Side-chain replacements in a minibinder against a YbaB/EbfC family protein

The starting design is a helical minibinder of 89 residues that rests its first and third helices against a YbaB/EbfC family nucleoid-associated protein from a Saprospiraceae bacterium. All structures and effects on binding described here are computed rather than measured, and the predictions may be mistaken.

Target sequence: MIDQLFGNLEEQQKQMKENLRKIPVTVQSADGAISIEMNAAREIRNVSISESALEENGVEYVEDILVTLLNEAMDKVQIEESNAMQTQMQQLLPGGLGGLSSLFK

Starting binder sequence: SPLSEEEIKEIIAIIFELMQQLYFEIQRLRREARRKDKKERKKIKKEIEEKKKILRIAARIFSKYTKKVDLKAVKQLIILAIMFMKNIN

The binder's first helix runs from target F104, past M89 and M85, to D75, where binder R34 and R35 form salt bridges. Its third helix lies between the target's N-terminal residues M1, L5 and L9 and a hydrophobic stretch that includes M85, M89, L92 and L93. Each candidate carries replacements in the binder and is compared with the incumbent, the best design so far.

According to the structural model, Q20L with L80Y decreases binding. In the incumbent, binder Q20 touches target M89 and L97, and binder L80 sits against target M89, L92 and L93. The candidate has no reliable pose. A tyrosine ring may crowd the space around position 80, although the two replacements cannot be separated.

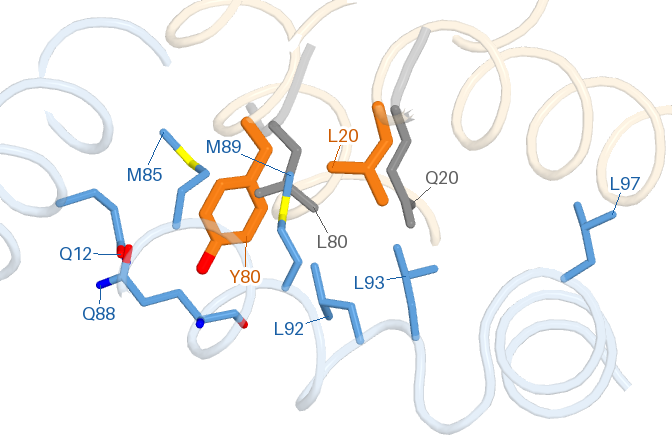
L80Y and Q20L near target M89, L92, L93 and L97, with old side chains in gray, new ones in orange and target residues in blue. Throughout, dashed lines are the polar contacts of just the one model drawn; the discussion ignores those that don't recur across predictions.

The L55F and I82M variant is predicted to be a stronger binder, and becomes the incumbent. Binder position 55, on the second helix, makes no lasting target contact with either side chain. Binder I82 touches only target L9, whereas the longer, flexible methionine also reaches F6, and binder R34 and K86 pick up target N71 and Q13, respectively. The added reach is a plausible cause, but an indirect contribution from L55F remains possible.

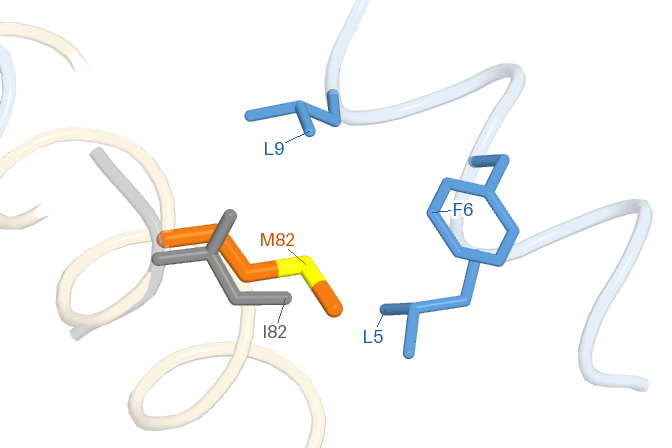
I82M beside target L5, F6 and L9.

Computed affinity after K9L stands far below that of the incumbent. Binder K9 lies against the target's terminal F104, and with leucine no pose is predicted with confidence. Leucine would ordinarily suit an aromatic neighbor, so this contact does not explain the loss.

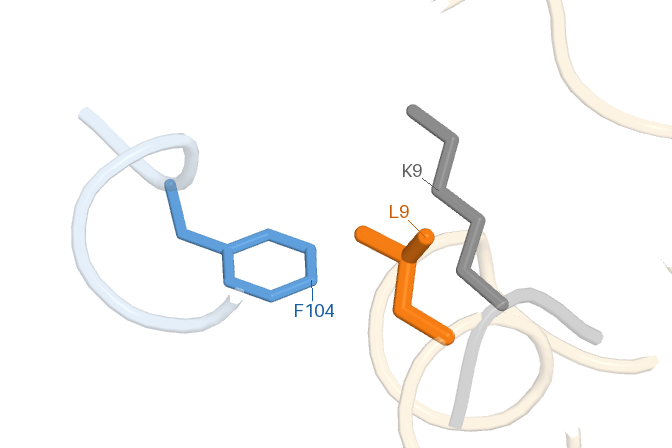
K9L beside target F104.

In the model, Q27I greatly decreases binding. Binder Q27 only grazes target Q78, yet the candidate has no dependable pose. A branched, nonpolar side chain may be poorly suited to this polar neighborhood.

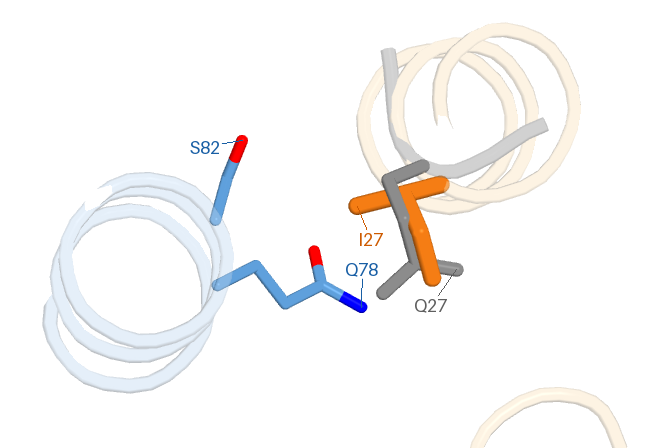
Q27I near target Q78 and S82.

The L80A and M83L variant is predicted to bind more strongly, and both replacements are carried forward. Alanine at binder position 80 keeps target M89 and L93 but gives up L92, which binder I79 now touches. Leucine at 83 retains the methionine's contacts with target L9, Q12, M16, M85 and Q88 and adds Q13 and M89. Binder N87 gains a hydrogen bond to target Q13, while the first helix loses some contact with target M89 and L97. The pair may let the third helix seat more closely, though neither replacement can be credited alone.

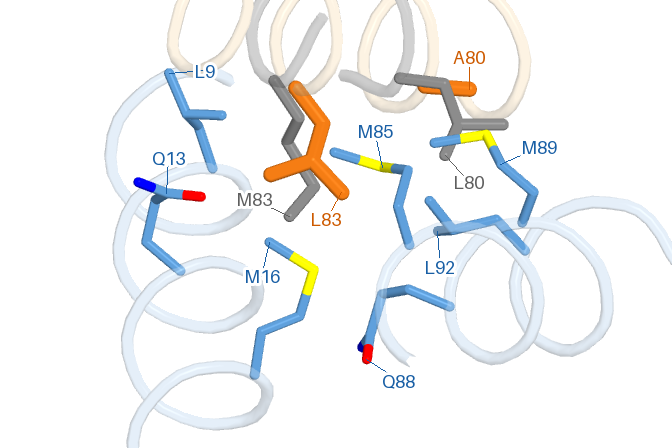
M83L and L80A among target L9, Q13, M16, M85, M89 and L92.

Predicted affinity after F16Q and K75A falls far below the incumbent's. Binder F16 rests on target L93, and binder K75 on target L5; the candidate cannot be placed reliably. One replacement makes a hydrophobic contact polar and the other removes most of a side chain, so either could be responsible.

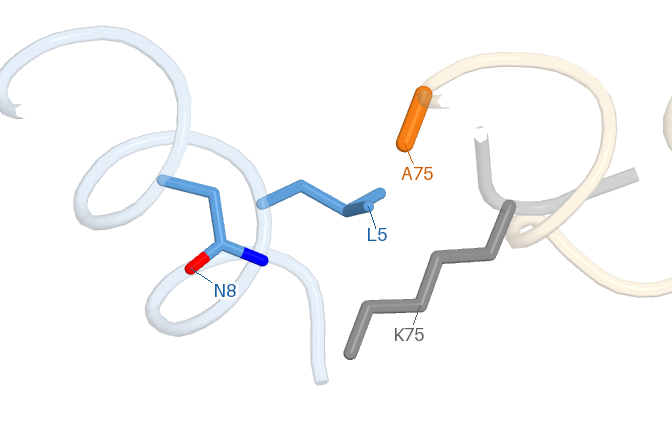
K75A near target L5 and N8, with the variant laid onto the earlier pose.

According to the model, K75H with A80E sharply decreases binding, and its pose is uncertain. Histidine replaces the flexible lysine that lies along target L5, while glutamate replaces an alanine against target M89 and L93. Burying a charge among these nonpolar side chains is probably costly, but histidine may share the blame.

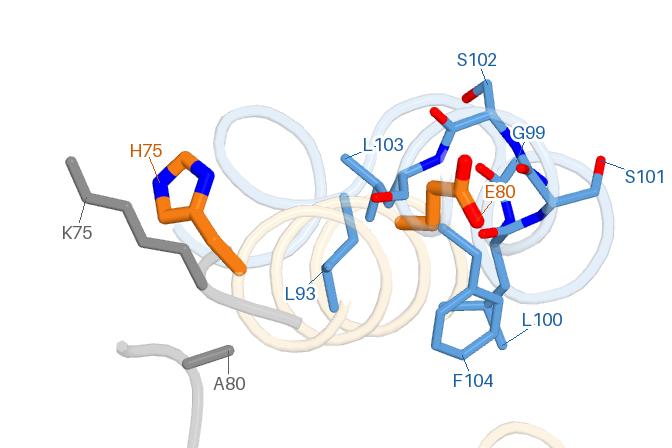
K75H and A80E, laid onto the earlier pose, with target L93 and residues G99 to F104.

The K9L variant, now made in the design carrying A80 and L83, is predicted to bind about as well as the incumbent, which is retained. Binder K9 touches target F104 and hydrogen bonds to its backbone. Leucine gives up that bond but touches both L103 and F104, and binder F16 regains target L97. The changes may roughly cancel, and the contrast with the earlier K9L candidate shows that a replacement's effect can depend on the rest of the binder.

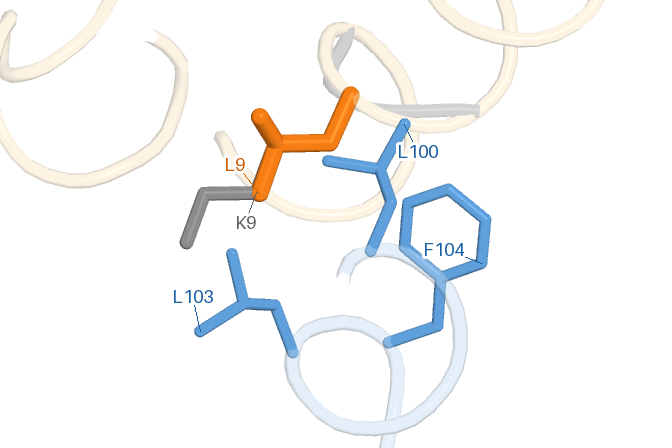
K9L beside target L100, L103 and F104.

Computed affinity after L77V stands above that of the incumbent, and the valine is kept. Binder L77 touches target L93, L100 and F104, whereas valine touches only L100. Binder K9 meanwhile moves from target F104 to L100, and binder E10 and A13 gain target S101 and L97, respectively. The smaller side chain seems to leave room for the target's C-terminal tail to settle along the first helix.

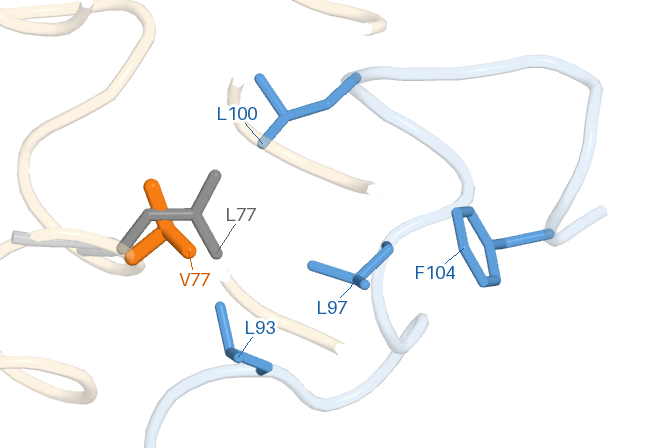
L77V among target L93, L97, L100 and F104.

In the structural model, K9L with Q20Y greatly decreases binding. Binder K9 now lies on target L100, and binder Q20 only brushes target M89. With no trustworthy pose for the candidate, it is unclear whether losing the lysine, adding the ring or both together cause the drop.

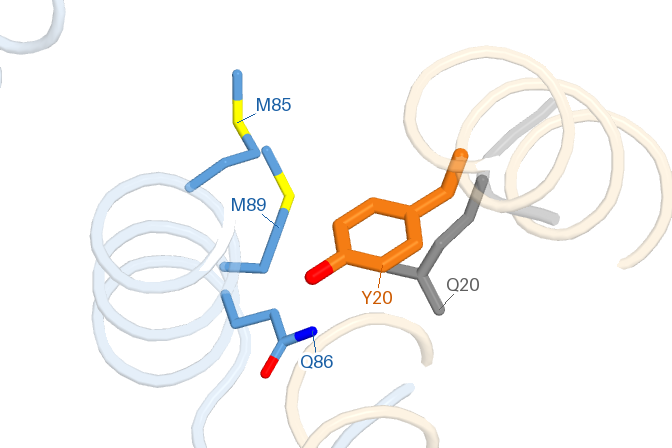
Q20Y near target M85, Q86 and M89, with the variant laid onto the earlier pose.

The Q20Y and Q76S variant is predicted to be a weaker binder. Tyrosine fits against target M89 and L97, making more contact than the glutamine. Serine, however, loses the hydrogen bond from binder Q76 to the backbone of target L92, and scarcely reaches L92 or L93. Binder K9, E10 and A13 also lose their respective contacts with target L100, S101 and L97 as other tail contacts form. The new packing apparently does not repay these losses.

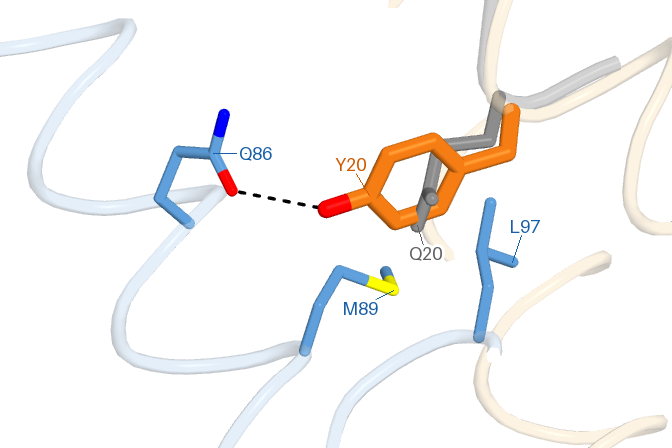
Q20Y beside target Q86, M89 and L97.

Modelled affinity after L71I lies far below the incumbent's. Binder L71 touches target M1, but isoleucine holds no steady contact. The pose shifts, and binder K9, E10 and A13 lose their contacts with the target's tail. Because the two side chains are isomers, the result points to shape, perhaps isoleucine's branching close to the helix backbone.

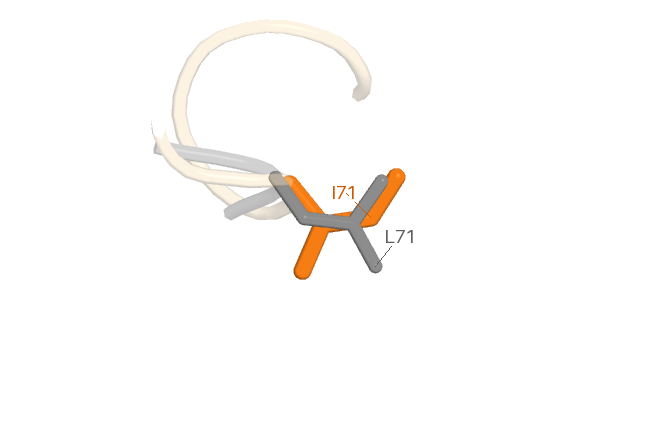
L71I, with the old binder laid onto the new pose.

According to the model, L71I with K72E also decreases binding greatly, leaving no credible pose. The leucine that meets target M1 is again replaced, while binder K72 has no stable target contact to lose. L71I alone could account for this result, so it says little about the charge reversal.

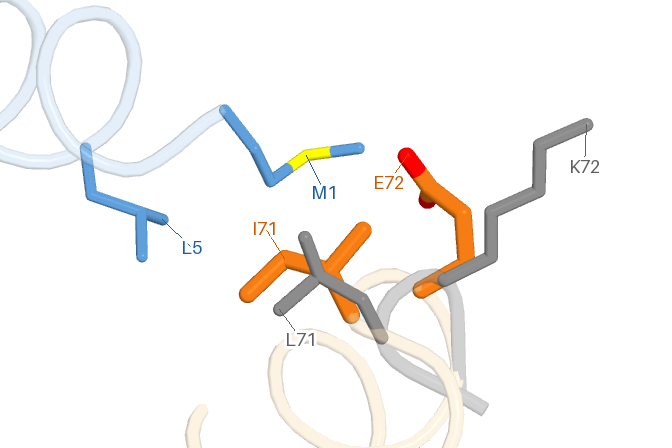
L71I and K72E near target M1 and L5, with the variant laid onto the earlier pose.

The E10P and I14V variant is expected to bind more weakly than the incumbent. Binder E10 touches target S101 and binder I14 touches target L103, and neither new residue keeps a lasting contact. Binder K9 and A13 also lose target L100, and A13 loses L97. Proline may disturb the first helix, and valine may be too short to reach the tail.

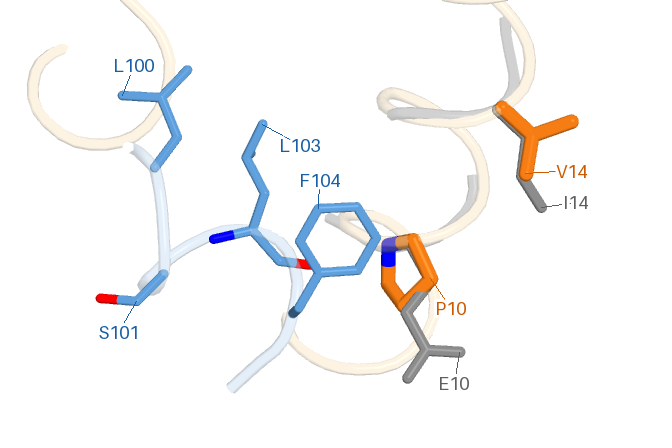
E10P and I14V beside target L100, S101, L103 and F104.

Predicted affinity after R35K and F84L stands below that of the incumbent. Binder R35 forms a salt bridge with target D75, which lysine hardly reaches. Leucine at 84 still meets target M85 and M89, as phenylalanine does, but the tail contacts of binder K9, E10 and A13 are lost. The missing salt bridge is a likely cause, though the smaller side chain at 84 may contribute.

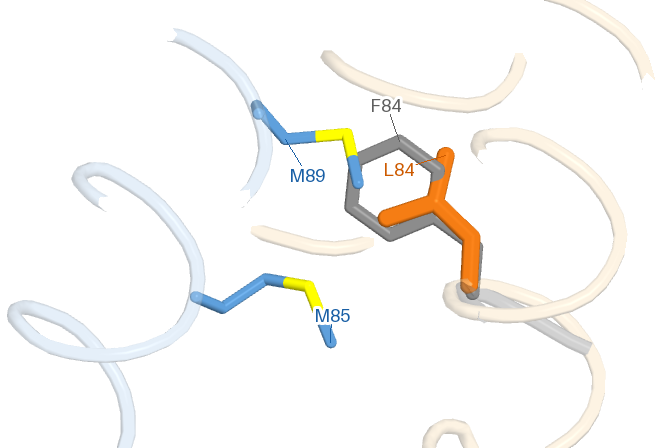
F84L beside target M85 and M89.

In the model, E10D with Q20S decreases binding. The shorter aspartate loses the glutamate's contact with target S101, and serine exchanges a marginal contact with target M89 for one with L97. Binder K9 returns from target L100 to F104, while binder A13 loses target L97 and binder E17 loses F104. The tail appears to adopt a less favorable arrangement, through either replacement or both.

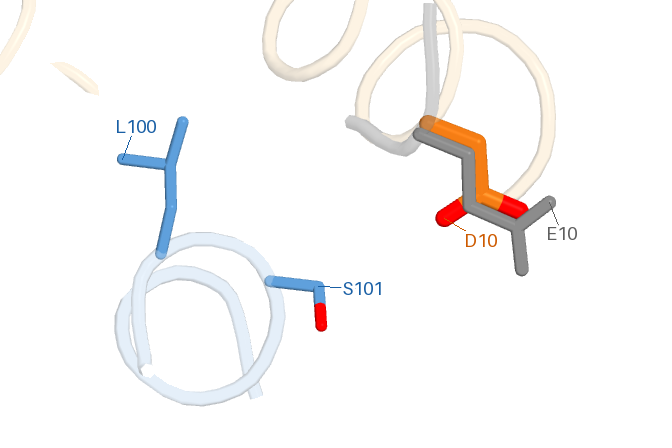
E10D beside target L100 and S101.

The L71T and L83A variant is predicted to be a far weaker binder, with no well-defined pose. Threonine replaces the leucine against target M1. Alanine removes most of a side chain enclosed by target L9, Q12, Q13, M16, M85, Q88 and M89, probably leaving a cavity. Position 71 is sensitive in its own right, however, so the loss cannot be assigned to either.

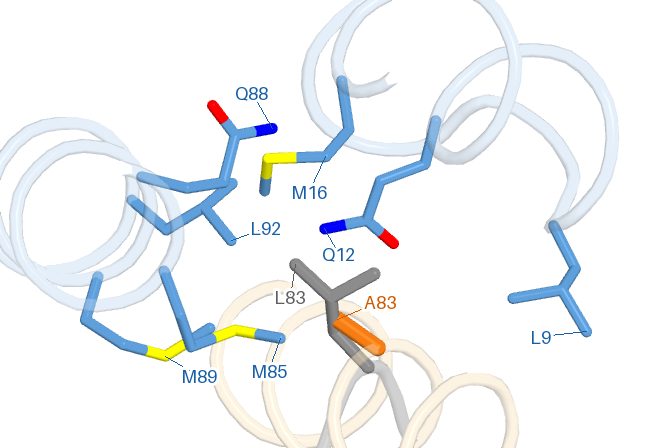
L83A among target L9, Q12, M16, M85, Q88 and M89.

Computed affinity after L83Y is far below the incumbent's. The candidate has no convincing pose, which suggests that the pocket around binder L83, lined by target L9, M16, M85 and M89, accepts leucine or methionine but cannot accommodate a rigid ring bearing a hydroxyl.

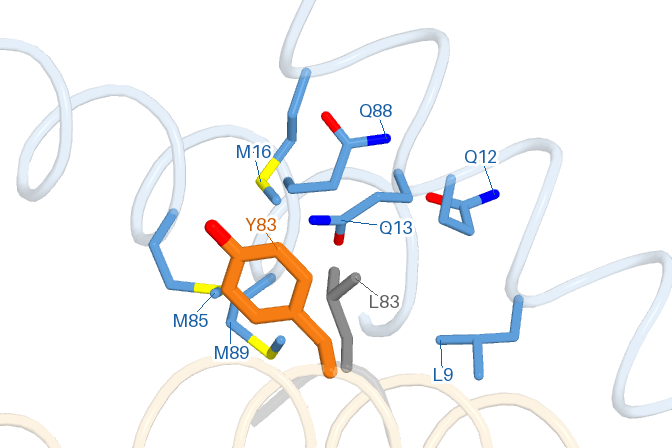
L83Y among target L9, Q13, M16, M85 and M89, with the variant laid onto the earlier pose.

The best design overall carries L55F, L77V, A80 from L80A, I82M and M83L. It is predicted to bind far better than the starting design, and its interface is modelled with confidence.

Final binder sequence: SPLSEEEIKEIIAIIFELMQQLYFEIQRLRREARRKDKKERKKIKKEIEEKKKIFRIAARIFSKYTKKVDLKAVKQVIIAAMLFMKNIN

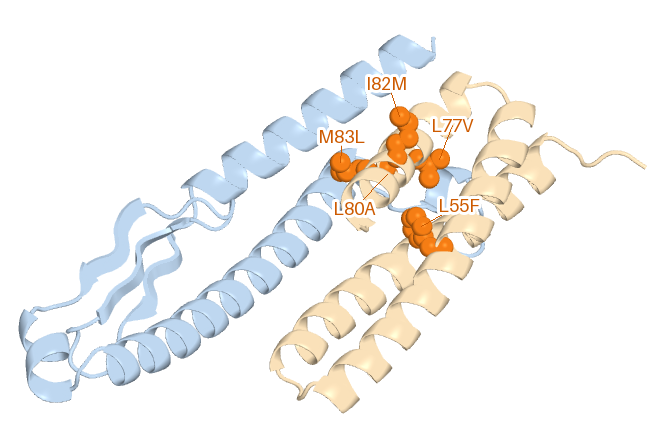
The final complex, with the target in pale blue, the binder in pale orange and the side chains that differ from the start as orange spheres.

The predictions favor a binder whose third helix presents nonpolar side chains of closely matched size. Leucine at 83 fills the central pocket, methionine at 82 reaches target L5, F6 and L9, phenylalanine at 84 covers target M85 and M89, and leucine at 71 meets target M1. Small residues are favored at 77 and 80, where valine and alanine appear to leave the target room. Along the first helix, K9, E10, A13, I14, F16 and E17 hold the target's tail. The favored design also keeps long polar side chains at the margins: R34 and R35 for target D75, K75 along target L5, Q76 for the backbone of target L92, and N87 for target Q13.

The predictions argue most directly against tyrosine at 83 and isoleucine at 27 or 71. Bulk or charge at 80, replacement of Q20, and shortening the residues that hold the tail or reach target D75 are also disfavored, though only on the evidence of paired replacements. In these models, leaving the target room to settle can matter more than adding hydrophobic contact.